Engineer: A phenylalanine sits next to a histidine on one helix of this site. It belongs to a rubrerythrin diiron-binding domain-containing protein from an Acidobacteriota bacterium, and the binder is a 69-residue miniprotein.

The target, possibly one domain of the full protein: MKRHFSSLTGPEALRIAIAIEDRNADTYRQLADLFSHFCPESPTLASTFSELSSTERQHSIALSTRYLERYGTVNAGIAEEDIRDFIEVPRFEVADIVAAIETGSPGSARRIALEIAAAAERSALHYYERLAVVALDPQMKSLYQEFASFEQEHTDWLETELASKYPDLTSPGVPVAKSTTGHD

The starting binder: MNEELARFVRAAGFDPDYVEENIPPEEIEKLERFVELYKRKHRESGGESEEEVDSRLARILRWLLRILL

How do they meet?

Analyst: The binder's third helix lies against that pair, target F38 and H37, and reaches target A95, V98 and E102. Its fourth helix runs along target D26 to L34 and touches F92 and V94. All structures and effects on binding here come from a prediction model, not from laboratory measurements.

Engineer: Each step mutates the parent, meaning the best binder so far. What does R59G do in the fourth helix?

Analyst: It is predicted to destabilize the complex severely. Binder R59 forms a salt bridge with target D33, although it also lies near the positive target R29. Glycine loses the bridge and only grazes target Q30. Its flexible backbone may also loosen the helix.

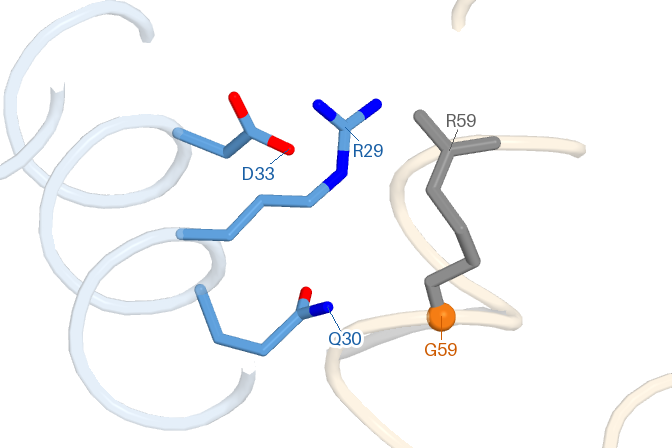
R59G near target R29, Q30 and D33, with the old side chain gray, the new one orange and target residues blue. The close-ups each come from a single predicted structure, whose polar contacts are dashed; a bond that most other predictions lack is treated as absent in the text.

Engineer: And R59H?

Analyst: Predicted binding is weaker, though less drastically. Histidine is shorter and mostly neutral, and it too trades the bridge for a faint touch on target Q30. Binder R56 and I60 come away from target D33, while the backbone of binder L69 gains a hydrogen bond to target R84. That gain apparently cannot cover the losses.

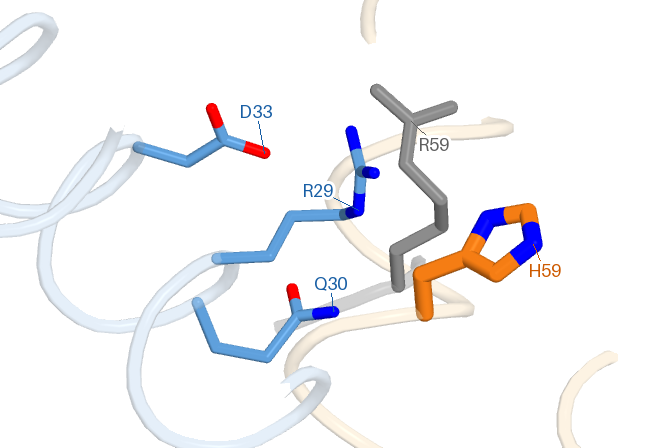
R59H with target R29, Q30 and D33.

Engineer: What about L37I, in the third helix?

Analyst: It comes out far behind in the prediction. Both leucine and isoleucine lie against target F38 and E102, so the contacts don't explain the drop. Isoleucine branches closer to the backbone, which could alter the fit or strain the helix.

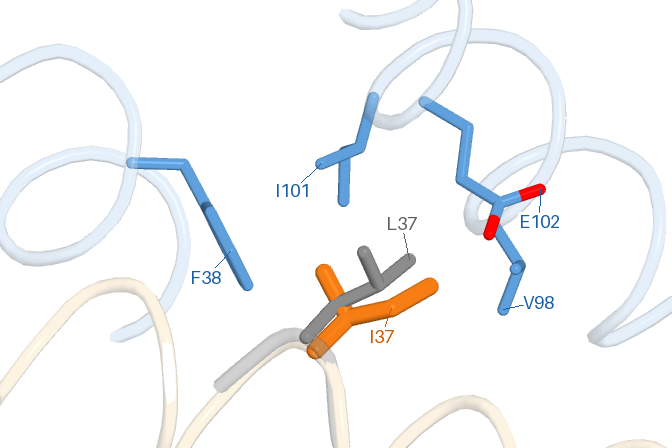
L37I among target F38, V98, I101 and E102.

Engineer: How does K41G fare, a turn further along?

Analyst: The predicted effect is strongly negative. Binder K41 rests on target H37 and F38, where the methylene groups of a lysine can cover aromatic rings. With glycine, the model finds no reliable arrangement for the complex. Losing that cover and making the helix more flexible may both contribute.

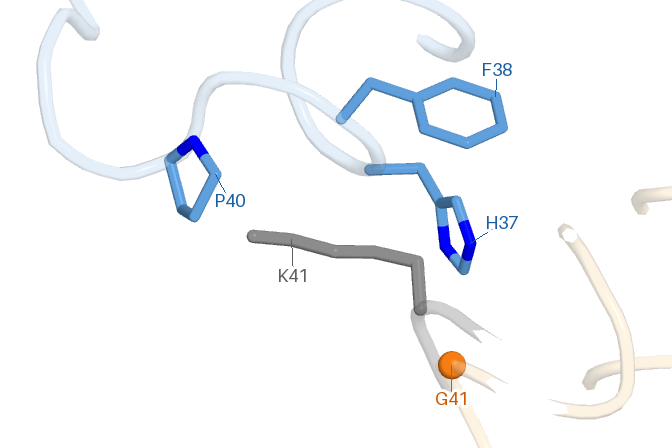
K41G beside target H37, F38 and P40.

Engineer: What happens with Y38L?

Analyst: The modelled interaction gets much weaker. Binder Y38 presses against target H37 and F38 and makes a hydrogen bond with H37 that involves the backbone. The leucine variant cannot be placed with confidence. Leucine is hydrophobic too, so I infer that this spot needs something more specific, perhaps tyrosine's flat ring or its hydroxyl.

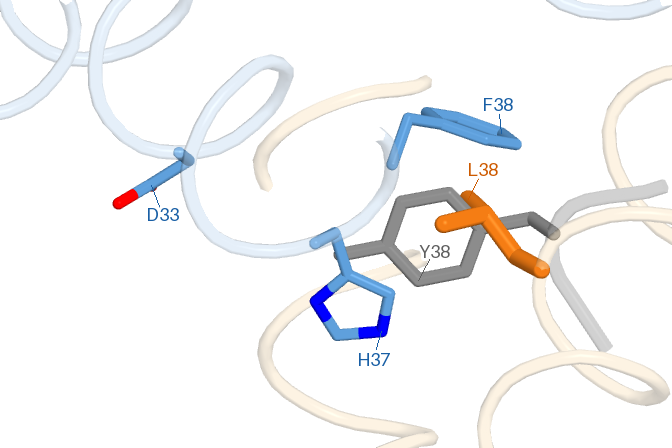
Y38L with target D33, H37 and F38.

Engineer: And H42A, on the same helix?

Analyst: Predicted binding is far weaker. Binder H42 only brushes target H37, yet with alanine there is no dependable binding pose. So faint a contact doesn't account for the result. The histidine might help hold the binder's own helices or neighboring side chains in place.

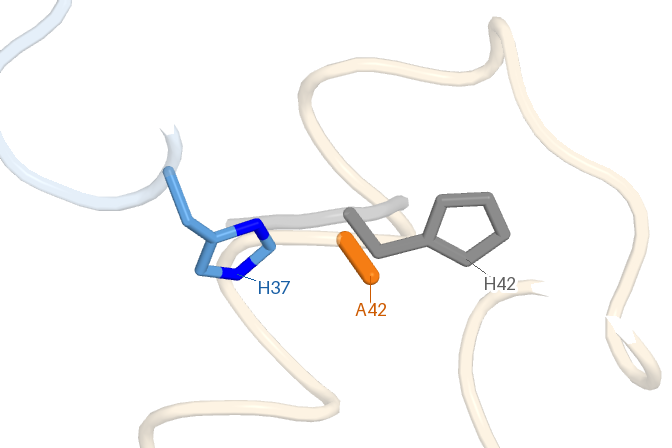
H42A near target H37.

Engineer: Back at position 59, what does R59L do?

Analyst: It falls well behind the parent in the prediction, and its placement on the target is uncertain. Leucine suits a helix but cannot pair with target D33, so glycine's flexibility is unlikely to be the whole story here. Glycine, histidine and leucine all lack arginine's long, positive side chain, which suggests that it matters in this parent.

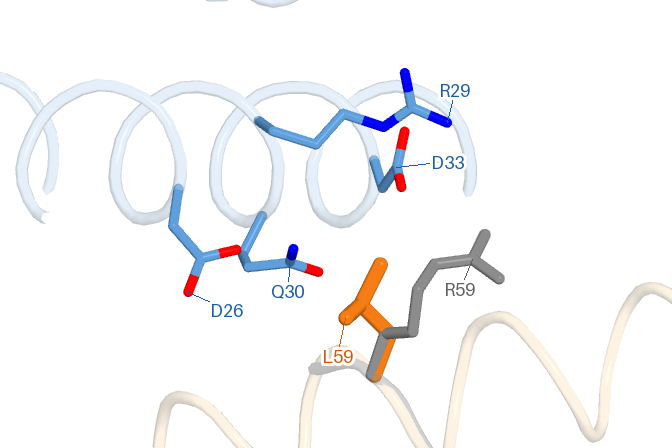
R59L laid onto the parent's pose, with target D26, R29, Q30 and D33.

Engineer: What is the result for R66M, near the binder's end?

Analyst: It is predicted to destabilize the complex. Binder R66 pairs with target D26 while sitting close to the like-charged target R23. Methionine removes both the attraction and the repulsion, keeping only a glancing contact with R23. The salt bridge seems to be worth more than the repulsion costs.

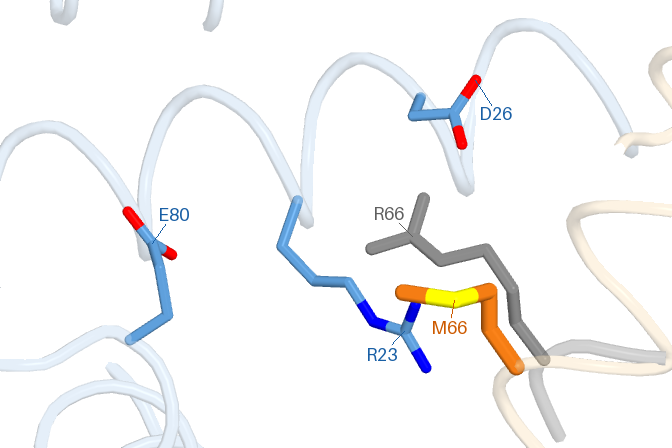
R66M with target R23, D26 and E80.

Engineer: How about V53S?

Analyst: The predicted effect is positive. Valine and serine both just skim target H37, so the direct contacts offer no explanation. Elsewhere, binder L37 gains contact with target V98. A smaller, more polar residue may let the helices settle a little differently. V53S is carried forward in the new parent.

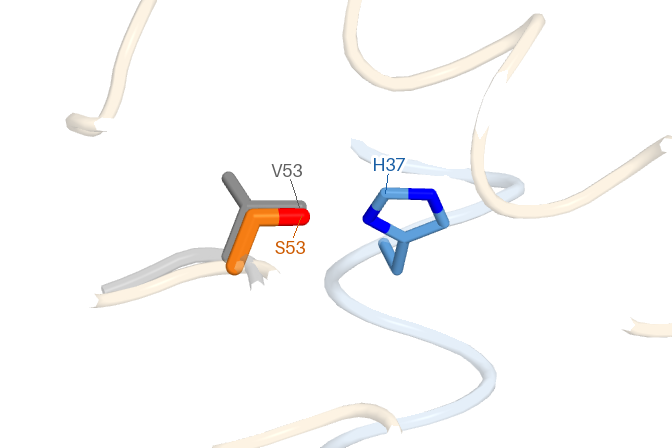
V53S near target H37.

Engineer: On that parent, what does L64K do?

Analyst: The modelled interaction weakens sharply. Binder L64 now lies on target F92 and V94, a hydrophobic stretch of surface. With lysine, the model no longer settles on a trustworthy complex. The likely cost is putting a charged group where it must shed water against nonpolar side chains.

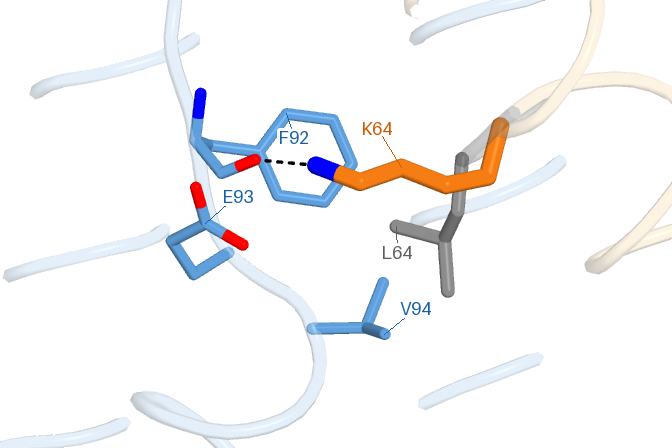
L64K beside target F92, E93 and V94.

Engineer: And R66T?

Analyst: This comes out behind in the prediction. In the current parent, binder R66 bridges to target D26 and E80 and has a backbone hydrogen bond with target R84, still with R23 nearby. Threonine keeps no consistent contact. Since a long nonpolar residue and a short polar one both lose ground, positive charge is probably what this position supplies.

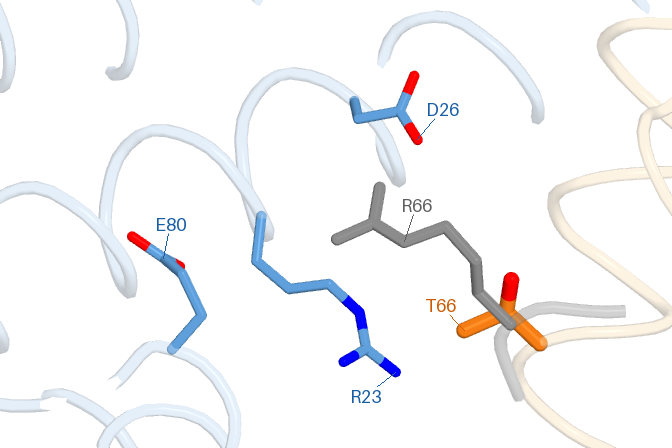
R66T with target R23, D26 and E80.

Engineer: What does I60V change?

Analyst: Predicted binding becomes much weaker. Binder I60 leans on target D33 in this parent. Valine touches target L34 instead and makes a backbone hydrogen bond with target Q30. Those contacts don't look worse in themselves. Perhaps losing a single carbon leaves a gap or shifts the helix.

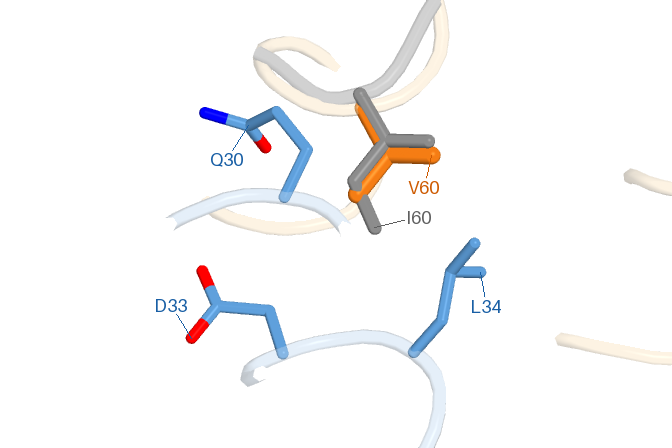
I60V with target Q30, D33 and L34.

Engineer: What about K30V, in the third helix?

Analyst: It is predicted to stabilize the complex. Binder K30 has a salt bridge to target E93 and touches A95. Valine gives up the bridge but nestles against target V94, A95 and V98. Binder L68 also reaches target V94, while binder L37 loses V98. Covering this nonpolar patch seems more valuable than the charge pair, so K30V joins V53S in the parent.

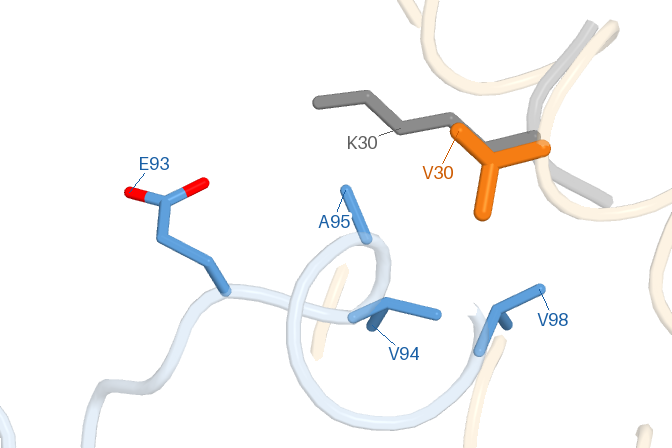
K30V with target E93, V94, A95 and V98.

Engineer: How does R56L compare with that parent?

Analyst: The predicted effect is negative. Arginine and leucine both lie against target D33. Binder R59, whose bridge to D33 is absent in this parent, regains it, yet the variant still trails. A purely nonpolar side chain may be a poorer neighbor for aspartate than a positive one, even where no salt bridge forms.

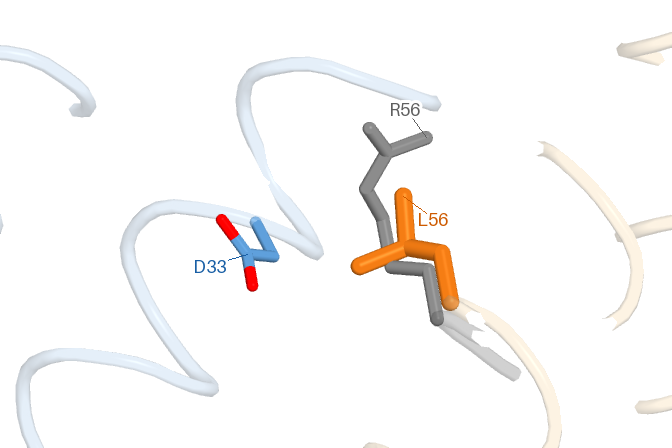
R56L beside target D33.

Engineer: And Y38R?

Analyst: It is predicted to destabilize the complex greatly. The tyrosine's packing and hydrogen bond at target H37, and its contact with F38, give way to a complex the model cannot position reliably. Arginine offers length and hydrogen bonding, and leucine offers hydrophobicity, but neither substitutes. That points to the aromatic ring's shape, although the hydroxyl's role is not isolated.

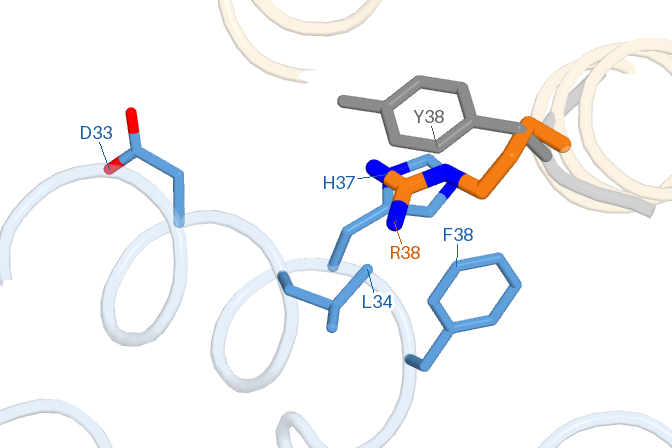
Y38R laid onto the parent's pose, with target D33, L34, H37 and F38.

Engineer: What happens with I60P?

Analyst: The modelled interaction gets far weaker. Binder I60 here sits on target D33 and L34, whereas proline hardly reaches Q30 and L34. Binder R56 leaves target D33, and binder W63 loses its hydrogen bond to target T27. Binder K41 gains target P40, binder I67 gains target V94, and binder R66 moves away from target R23, but these don't compensate. Proline probably distorts the helix and, like valine, fills less space than isoleucine.

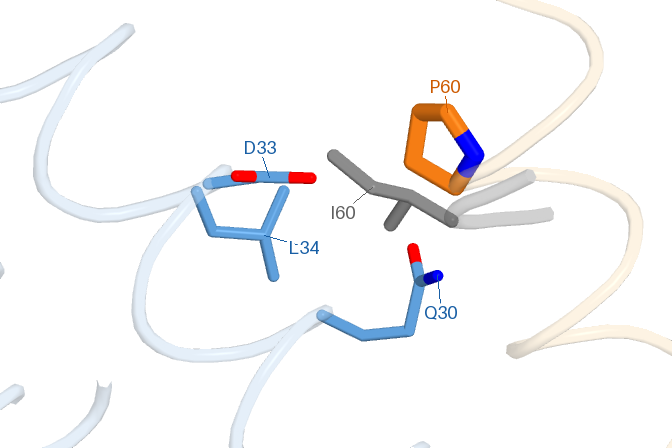
I60P with target Q30, D33 and L34.

Engineer: What does R56K do?

Analyst: Predicted binding is essentially unchanged. Lysine rests against target D33 just as arginine does. Taken with the leucine result, this suggests that a long, positive side chain suits the position, with no special need for arginine's guanidinium group. The parent keeps R56.

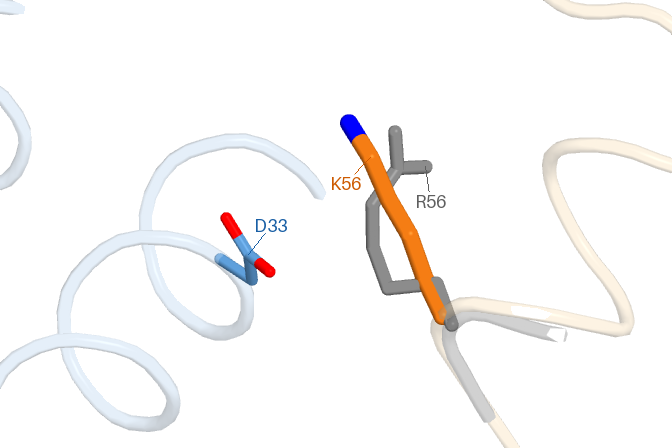
R56K beside target D33.

Engineer: And K41R?

Analyst: It comes out about level in the prediction. Arginine keeps the lysine's contacts with target H37 and F38, adds target P40 and forms a salt bridge with target E41. The additions bring no clear benefit, perhaps because water competes for an exposed charge pair. Both residues provide the long side chain that glycine lacks, and the parent keeps K41.

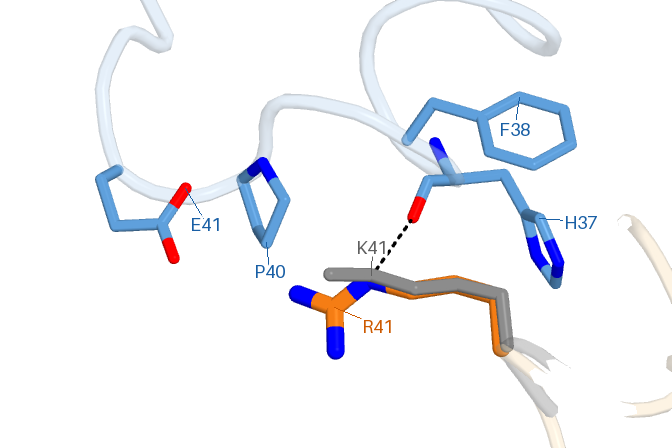
K41R with target H37, F38, P40 and E41.

Engineer: Which design is best overall?

Analyst: The one carrying V53S and K30V. Its predicted binding is much stronger than the starting binder's, and its interface is modelled with confidence.

Its sequence: MNEELARFVRAAGFDPDYVEENIPPEEIEVLERFVELYKRKHRESGGESEEESDSRLARILRWLLRILL

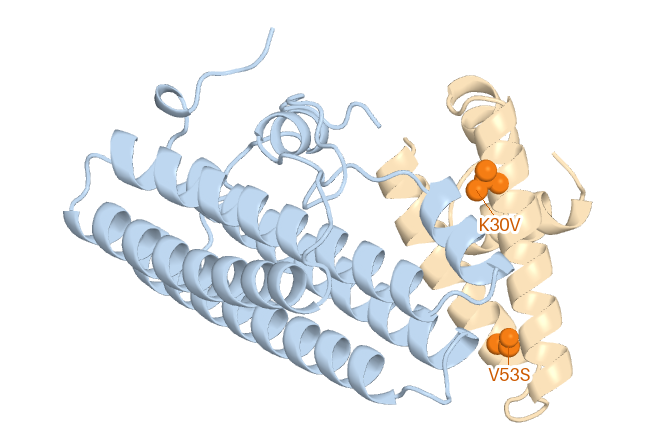
The final complex, with the target pale blue, the binder pale orange and the side chains that differ from the start as orange spheres.

Engineer: So what does this target want from a binder?

Analyst: The predictions favor close, well-shaped cover for its aromatic and nonpolar surfaces. Around target H37 and F38, that means binder Y38, L37 and a long lysine or arginine at 41, with H42 retained behind them. The patch from target F92 to V98 favors hydrophobic partners, namely valine at binder position 30 and leucine at 64. Beside target D33 and L34, isoleucine is preferred at 60. Binder F34 and W63 also make broad contacts, but no step tests them.

Near the acidic target D26 and D33, the predictions favor positive side chains: arginine at binder position 66, arginine or lysine at 56, and arginine at 59, though its bridge is absent from the final model. Serine is favored over valine at 53, for reasons that remain unclear.

They argue against glycine or proline in the contacting helices, lysine at 64, and neutral replacements for those arginines. Even similar residues are risky at 37 and 60, and a salt bridge is not automatically worth more than good nonpolar packing.